The target is the archaeal putative methyltransferase Mtx subunit A protein.

Target sequence: MNSIGNIIGEICKVVLPIKQEFYPGNPNSQIAICTLASISLLDDLKDSGILSNVAIIGRLFSENKGIDSMIQYVYENRNIKKIILCGKEVWGHKSGHSLLQLHKNGIDENYRIINSVSPDPYLTVSKDMIEYFQKNITIIDLIGKTNLETISKKVKIS

Starting antibody Fv: VH: QVQLQESGAGLVKPSETLSLTCGVAGGSDSIKNQSWIRQPPGKGLEWIGEIIQNRKRKYNPSLKSRVTISVDTSKSQFSLKLSSVTAADTAVYYCARLIEDIYIEENEIYWGQGTLVTVSS VL: DIQMTQSPSILSASVGDRVTITCRASQSIRIELAWYQQKPGKAPTLVIYDADDLYSGVPSRFSGTESGTEFTLTISSLQPDDFATYYCQQYYGEHSTFGQGTKLEIK

The predicted pose of the binder on its target:
């Protein structure tokens, strides 16, 4: 809901078809799925029926604005405790890598994600929001995995 | 359709600076990454470096002290400078460009035809 | 830096053969590996990206797989056009690296 403006602002101001960036699911679930840049995986997950078992599924393709939006989202939606991180990276951005580094190491005094190899890994969300993310969210690292059965198994175990 | 062409001096004297420009005809606003690769005659490919989104530069550590990659967006060109060259820098030099449209999950990579640069007295 | 060890260095095969070329990464690169084909006097051309995704226009006889840090390029039935040198490239790390190459020669 509150992230629709963020999605439009992060994607593009150009007159291009805007693909669906997320699907809400079961608000009682503590699990979110992030498919990184994978539109087809996002749609396949939506069509698999997995939305009854997760709070939200969505994409992350930016190591700055995309991560800012995710951090703010989990801060505002505190029922979420676990993120399954899957799908394929945007070549050169490494937003999934940067999310993992943020979770492990946080930011420096310039709001740069420590140990990030992404081209522009600077955040604008507050340090308090980042610390909440680091303390309260568990990440399941499936970067590069697109197999629905593998992803679904992690949802069931969780 | 994107076409890349390397241009510059094919012969460079030792200790001087190798300078190449990659010109682009056609293209997209979705340029992700622009890179230089070289290949000594009869040998394998060596990544020299890249510039990502006309901003972040990454260089091969073995060349980093001698390499500069720059972009001239007004001319749709990007360039390579390699200082203090020796005979070991004789190679075919390629430019490459990655174009990525995340809205439709397309990746397109384009390579120039390559240009031989010989370092010789 | 991440080293890519490619094997074999030279592979002799006949038209119709199934051939496999291997690259091993010195550490995890997830799936961020490309395979390139290069013919003499020509620029490299992309065959596979992200370990197993076939680049547009590449024949379906080409395929890629990964297992941990080991990546393979397979040509299911070798055609005359496939005799070339093949390189893997990782783009996971801060600095990209190529394998040493595999020259695929007619037997």
């Amino acid at each position: 809901m509150n992230s629709i403006g963020n999605i439009i602002g992060e994607i593009c101001k150009v007159v291009l078809p805007i693909k669906q960036e997320f699907y809400p699911g079961n608000p009682n679930s503590q699990i979110a799925i992030c498919t990184l840049a994978s539109i087809s995986l996002l749609d396949d997950l939506k069509d698999s029926g997995i939305l009854s078992n997760v709070a939200i599924i969505g994409r992350l393709f930016s190591e700055n604005k995309g991560i800012d939006s995710m951090i703010q989202y989990v801060y505002e939606n505190r029922n979420i405790k676990k993120i399954i991180l899957c799908g394929k990276e945007v070549w050169g951005h490494k937003s999934g890598h940067s999310l993992l580094q943020l979770h492990k190491n946080g930011i420096d005094e310039n709001y740069r994600i420590i140990n990030s190899v992404s081209p522009d890994p600077y955040l604008t969300v507050s340090k308090d929001m980042i610390e909440y993310f680091q303390k309260n969210i568990t990440i399941i690292d499936l970067i590069g995995k697109t197999n629905l059965e593998t992803i679904s198994k992690k949802v069931k175990i969780s | 359709q994107v076409q890349l062409q390397e241009s510059g001096a094919g012969l460079v004297k030792p200790s001087e600076t190798l300078s190449l420009t990659c010109g682009v005809a056609g293209g997209s606003d979705s340029i992700k990454n622009q890179s230089w690769i070289r290949q000594p005659p009869g040998k394998g490919l060596e990544w020299i470096g890249e510039i990502i989104q006309n901003r972040k530069r990454k260089y091969n550590p073995s060349l980093k002290s001698r390499v500069t990659i720059s972009v001239d967006t007004s001319k749709s060109q990007f360039s390579l400078k390699l200082s203090s060259v020796t005979a070991a820098d004789t190679a075919v030099y390629y430019c490459a460009r990655l174009i990525e449209d995340i809205y439709i999950e397309e990746n397109e990579i384009y390579w120039g035809q390559g240009t031989l640069v010989t370092v010789s007295s | 830096d991440i080293q890519m060890t490619q094997s074999p260095s030279i592979l002799s095969a006949s038209v119709g053969d199934r051939v496999t070329i291997t690259c091993r990464a010195s550490q995890s690169i997830r799936i961020e590996l490309a395979w390139y084909q290069q013919k003499p006097g020509k620029a490299p051309t992309l065959v596979i990206y992200d370990a197993d995704d076939l680049y547009s226009g590449v024949p379906s006889r080409f395929s890629g797989t990964e297992s941990g840090t080991e990546f393979t390029l397979t040509i299911s039935s070798l055609q005359p056009d496939d005799f070339a040198t093949y390189y893997c490239q990782q783009y996971y790390g801060e600095h990209s690296t190529f394998g040493q190459g595999t020259k695929l020669e007619i037997k």

Every structure here is a computed model, and every binding outcome is a prediction drawn from those models, not a measurement.

The first candidate changes VH glutamate 105 to leucine in CDR-H3 (numbering runs sequentially along each chain), and the result is a predicted loss. Neither it nor the starting design settles reliably on the target, so contacts cannot explain the difference. The starting design remains the reference, the best design so far and the one on which new changes are made.

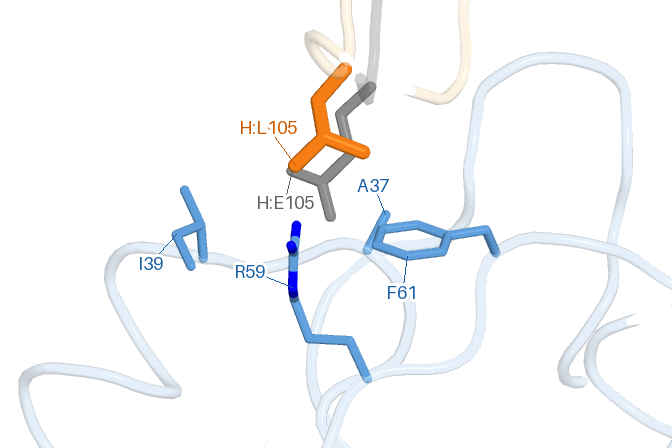
VH glutamate 105 to leucine, with the old binder overlaid on the new pose, shows the old side chain in gray, the new in orange, and target Ala37, Ile39, Arg59 and Phe61 in blue. Throughout, dashed lines are the polar contacts of just the one model drawn; the text follows the consensus of the predictions, so the two can differ.

Changing VL tyrosine 91 to glutamate in CDR-L3 is predicted to be damaging. An aromatic ring gives way to a charge, but with the binder's placement still uncertain, no particular interaction can be blamed. The tyrosine stays.

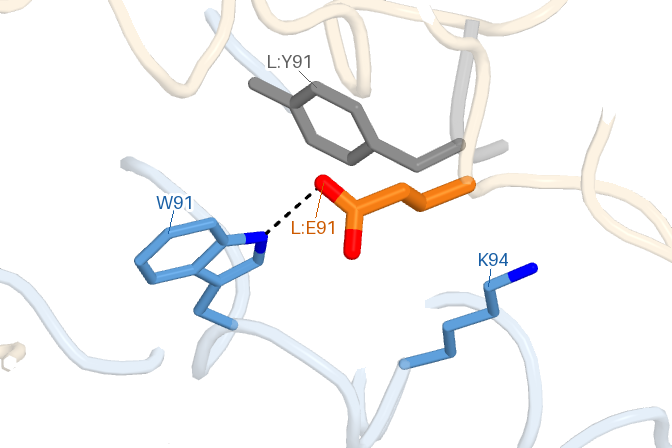
VL tyrosine 91 to glutamate is shown with target Trp91 and Lys94.

In CDR-H2, VH isoleucine 52 to arginine gives a predicted loss. The long, basic side chain yields no more definite a binding mode than the compact hydrophobic one, and it is not kept.

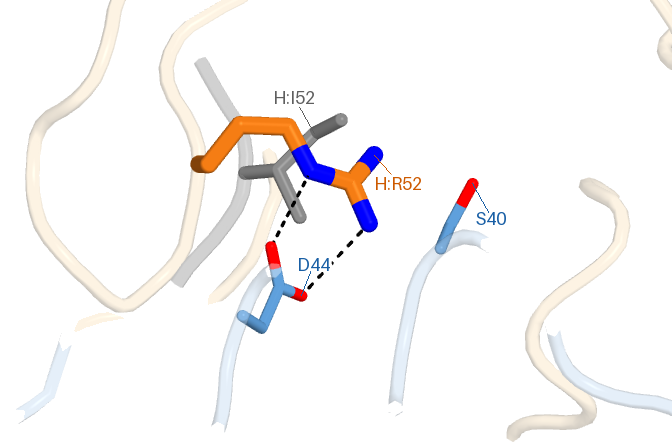
VH isoleucine 52 to arginine appears with target Ser40 and Asp44, the old binder superimposed on the new pose.

VH lysine 56 to leucine, also in CDR-H2, brings a predicted gain and becomes the reference. The binder now takes up a well-defined position, with the leucine resting against target Pro119. A proline ring offers a nonpolar surface, which plausibly suits leucine better than a flexible, charged lysine.

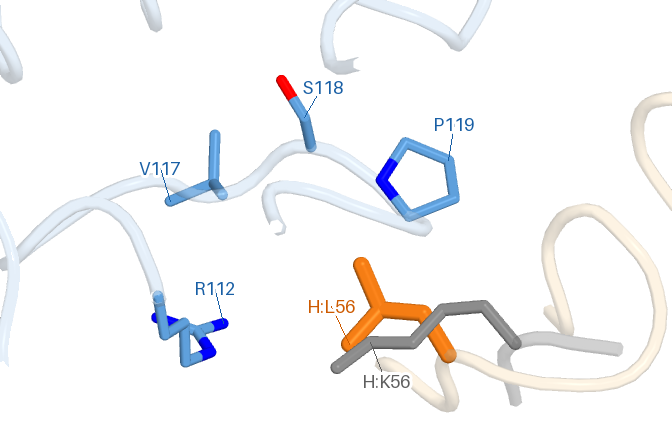
VH lysine 56 to leucine is shown with target Arg112, Val117, Ser118 and Pro119.

Changing VL glutamate 32 to serine in CDR-L1 is predicted to be damaging. In the reference, the glutamate forms a salt bridge with target Lys94. Serine is short and uncharged, and with it the binder's placement becomes uncertain, suggesting that the charge pair helps to orient the Fv. Glutamate is retained.

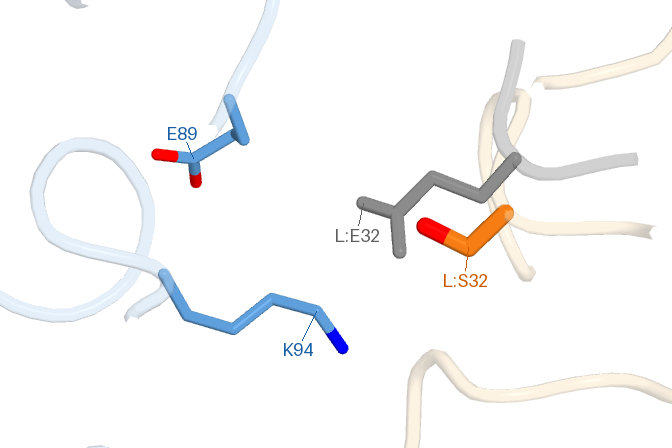
VL glutamate 32 to serine is drawn with target Glu89 and Lys94.

The next candidate combines VH glutamate 100 to alanine with VL isoleucine 31 to arginine, for a predicted loss. Beforehand, VH Glu100 in CDR-H3 lies against target Val90, and VL Ile31 in CDR-L1 against target Lys88 and Gly144. Afterward there is no dependable model of the complex. Alanine may be too short, or arginine unwelcome beside a lysine, but the two effects cannot be separated. Both changes are dropped.

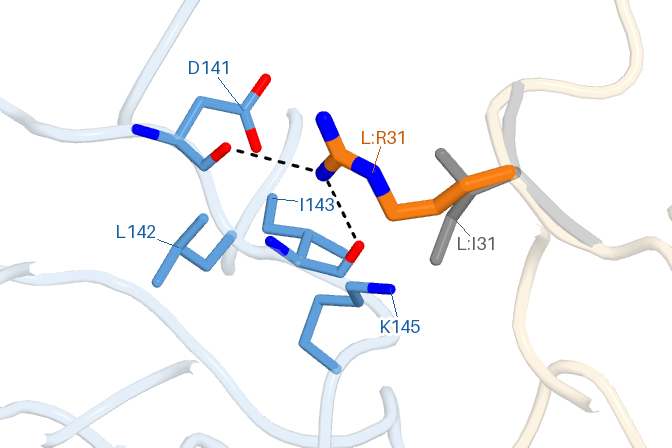
VL isoleucine 31 to arginine appears with target Asp141, Leu142, Ile143 and Lys145, the old binder overlaid on the new pose.

VH tyrosine 103 to aspartate, in CDR-H3, is predicted to be advantageous and is carried forward. The tyrosine leans on target Phe61, whereas the aspartate only grazes target Lys19 and Ile39. A hydrogen bond from VH Lys32 to target His93 also disappears. These contacts do not account for the gain.

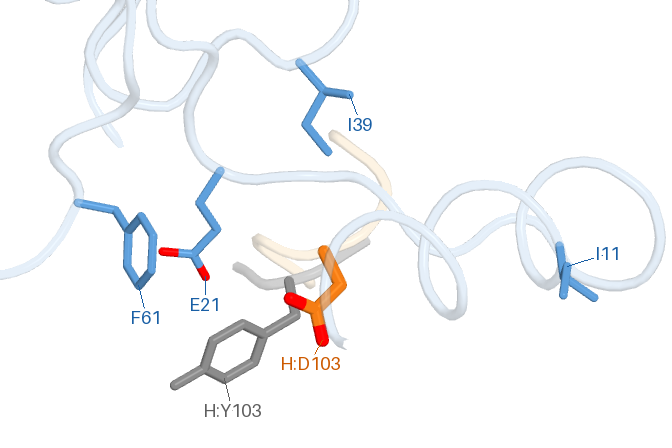
VH tyrosine 103 to aspartate is shown with target Ile11, Glu21, Ile39 and Phe61.

Shortening VH leucine 98 to valine at the base of CDR-H3 produces a predicted loss, so the reference stands. Both side chains contact target Trp91, and the differences lie elsewhere. VH Asn107 reaches that same tryptophan and VL Tyr91 gains a backbone hydrogen bond to target Lys94. However, VH Ile102 loses its backbone hydrogen bond to target Arg59, VL Asp50 leaves target Lys88, and VL Glu32 approaches the like charge of target Glu89. The costs of this rearrangement may outweigh its benefits.

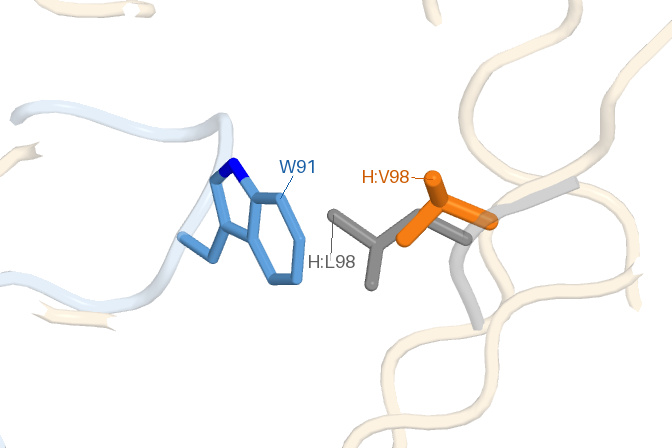
VH leucine 98 to valine is drawn with target Trp91.

With VH glutamate 100 to asparagine comes a large predicted gain, and a new reference. Asparagine preserves the contact with target Val90, though the glutamate's hydrogen bond to the backbone of target Trp91 is gone. VL Tyr49 now meets that tryptophan, while VL Glu32 sits close to target Glu89. One reasonable reading is that this partly hydrophobic loop prefers a neutral neighbor, since a carboxylate is costly to withdraw from water.

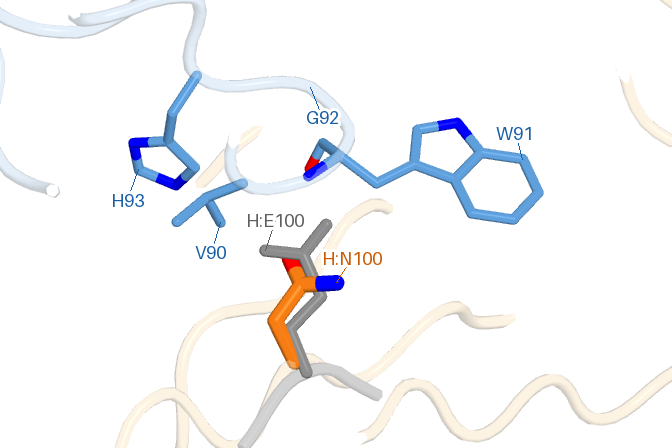
VH glutamate 100 to asparagine is shown with target Val90, Trp91, Gly92 and His93.

Together, VL arginine 30 to tryptophan and VL tyrosine 92 to valine are predicted to be severely damaging. In the reference, the CDR-L1 arginine makes a salt bridge to target Asp141 and lies along target Ile143, while the CDR-L3 tyrosine has a backbone hydrogen bond to target Lys94. The candidate has no reliable placement. Losing the salt bridge is a possible cause, but the valine could also contribute, and neither change is kept.

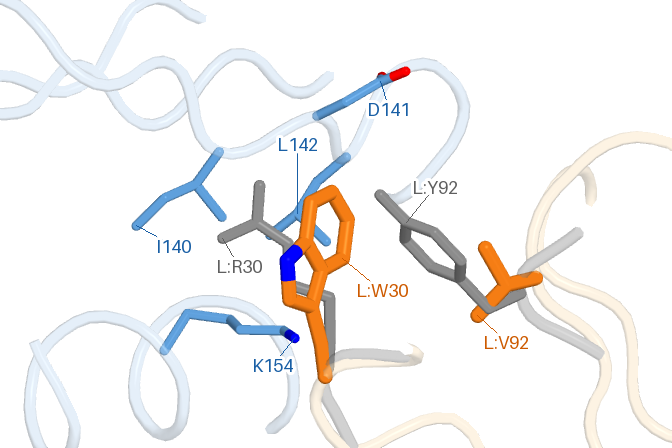
VL arginine 30 to tryptophan and VL tyrosine 92 to valine appear with target Ile140, Asp141, Leu142 and Lys154, the old binder superimposed on the new pose.

VH glutamine 53 to aspartate in CDR-H2 is predicted to be tolerated, with essentially no change. Aspartate keeps the hydrogen bond to target His93 but gives up the glutamine's packing against that histidine and target Pro119. Elsewhere, VH Ile52 meets target Gly92, and VH Asp103 comes near the similarly charged target Glu21. The effects seem to cancel, and the reference keeps its glutamine.

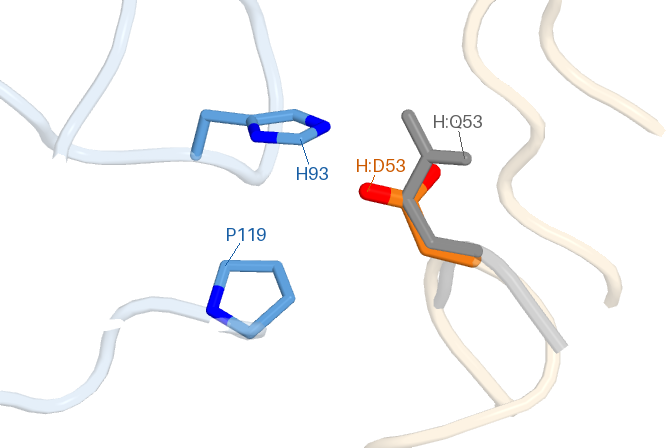
VH glutamine 53 to aspartate is drawn with target His93 and Pro119.

Taking VH asparagine 100 to glycine causes a large predicted loss. The contact with target Val90 vanishes, nothing persistent replaces it, and glycine may also loosen the loop. Removing the original charge therefore appears insufficient: the position seems to need a side chain that still reaches the target. Asparagine stays.

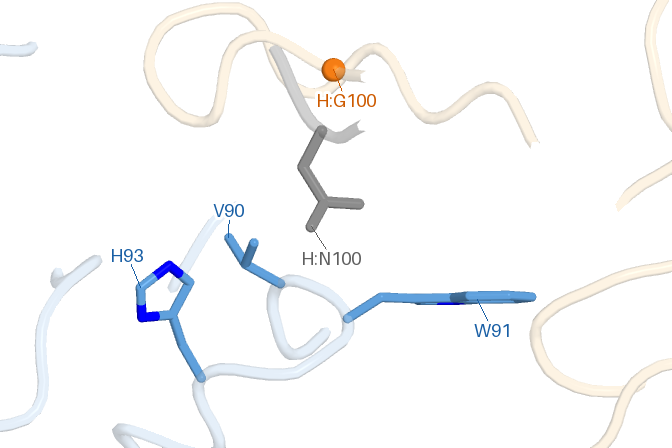
VH asparagine 100 to glycine is shown with target Val90, Trp91 and His93.

In CDR-H2, VH lysine 58 to tyrosine is predicted to be damaging and is set aside. Either residue hydrogen-bonds to the backbone of target Val117, and the candidate adds a contact between VL Glu94 and that valine. VH Arg55, however, no longer packs against target Asp120, which may be the more important difference.

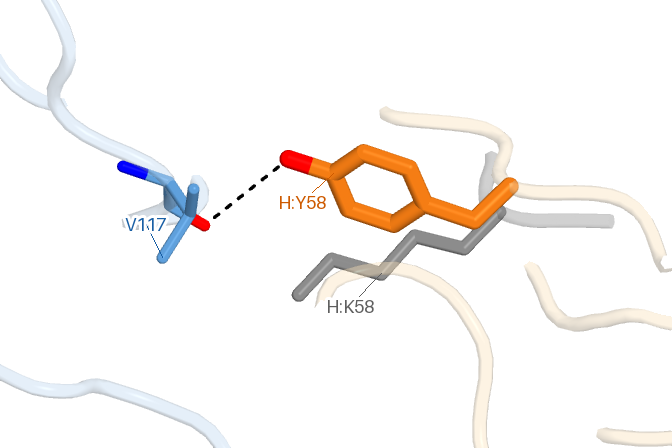
VH lysine 58 to tyrosine appears with target Val117.

Pairing VH leucine 98 to valine with VL isoleucine 31 to threonine yields a predicted gain, and both enter the reference. The valine still touches target Trp91, and the threonine inherits the contacts with target Lys88 and Gly144. Around them, VH Ile109 meets target Trp91 as VL Tyr49 leaves it, VH Asp103 settles against target Ile18, and VL Asp50 gains a backbone hydrogen bond to target Lys88. Valine alone gives a predicted loss, so it is tempting to credit the threonine. But that earlier comparison predates VH Asn100, and threonine is not tested alone, so the gain belongs to the pair in this setting.

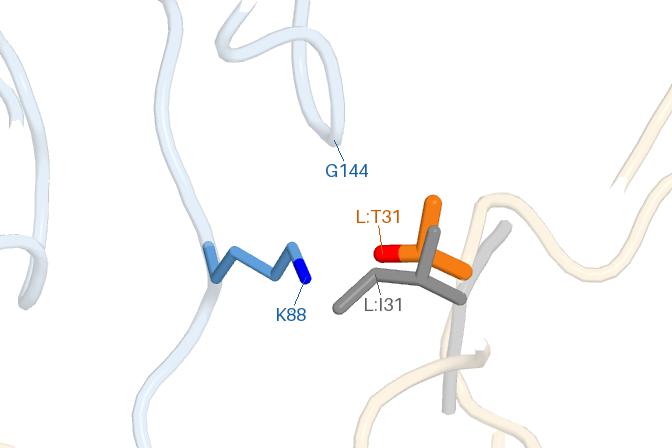
VL isoleucine 31 to threonine is drawn with target Lys88 and Gly144.

VH aspartate 103 to tryptophan results in a predicted loss. Aspartate contacts target Ile18 despite the nearby negative charge of target Glu21, whereas tryptophan only brushes target Pro17, Lys19, Glu21 and Ile39. Since tyrosine also fares worse than aspartate, a small polar residue probably fits this part of the loop better than a bulky ring. The aspartate remains.

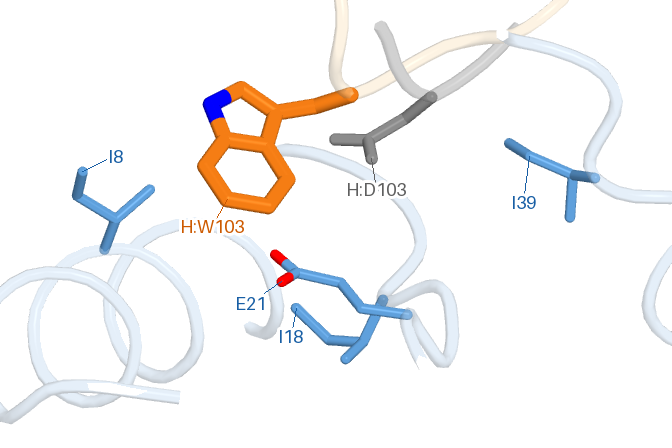
VH aspartate 103 to tryptophan is shown with target Ile8, Ile18, Glu21 and Ile39.

Combining VH glutamine 53 to aspartate with VL arginine 30 to tyrosine is predicted to be damaging, and neither is adopted. The aspartate keeps the contact with target Pro119 and exchanges packing on target His93 for a hydrogen bond. The tyrosine lies against target His97, Asp141 and Ile143, with a hydrogen bond replacing the salt bridge to Asp141. VL Glu32 and Tyr92 also reach target His97, and VL Glu66 pairs with target Lys145, while VH Asp103 loses target Ile18. The added contacts do not make a better design. Because the VH change alone is tolerated in an earlier reference, suspicion falls on losing the arginine, though this remains an inference.

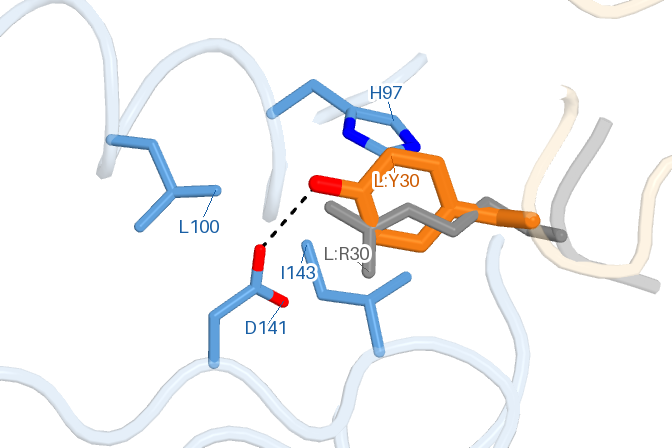
VL arginine 30 to tyrosine appears with target His97, Leu100, Asp141 and Ile143.

The best design overall carries VH Leu56, Val98, Asn100 and Asp103 together with VL Thr31. It shows a large predicted gain over the start and has a confidently modeled interface.

Final sequence: VH: QVQLQESGAGLVKPSETLSLTCGVAGGSDSIKNQSWIRQPPGKGLEWIGEIIQNRLRKYNPSLKSRVTISVDTSKSQFSLKLSSVTAADTAVYYCARVINDIDIEENEIYWGQGTLVTVSS VL: DIQMTQSPSILSASVGDRVTITCRASQSIRTELAWYQQKPGKAPTLVIYDADDLYSGVPSRFSGTESGTEFTLTISSLQPDDFATYYCQQYYGEHSTFGQGTKLEIK

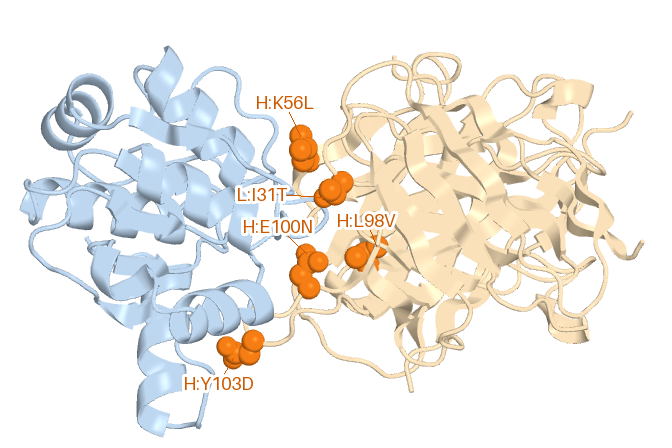
The whole final complex is shown with the target in pale blue, the binder in pale orange, and side chains that differ from the start as orange spheres.

Against this target, the predictions favor a binder that surrounds target Trp91 with nonpolar side chains, here VH Val98 and Ile109 and VL Ala34 and Tyr91. Next to it, target Val90 is best met by a neutral side chain of sufficient reach at VH 100, with asparagine preferred to glutamate or glycine. Target Pro119 favors hydrophobic company, supplied by VH Leu56 alongside VH Ile52, while VH 53 accepts either glutamine or aspartate beside target His93. In CDR-H3, VH Ile102 meets target Arg59 and Phe61, VH Glu105 hydrogen-bonds to target Ile39 and Ser40, and VH 103 does best small and polar.

On the VL side, the predictions favor complementary charges: VL Arg30 for target Asp141, VL Glu32 for target Lys94, and, though never varied, VL Asp52 and Asp53 for target Lys88. Threonine suits VL 31 in combination with VH Val98. They weigh against giving up the salt bridges at VL 30 and 32, placing aromatic rings at VH 58 or 103, leaving lysine at VH 56, or stripping away the side chain at VH 100.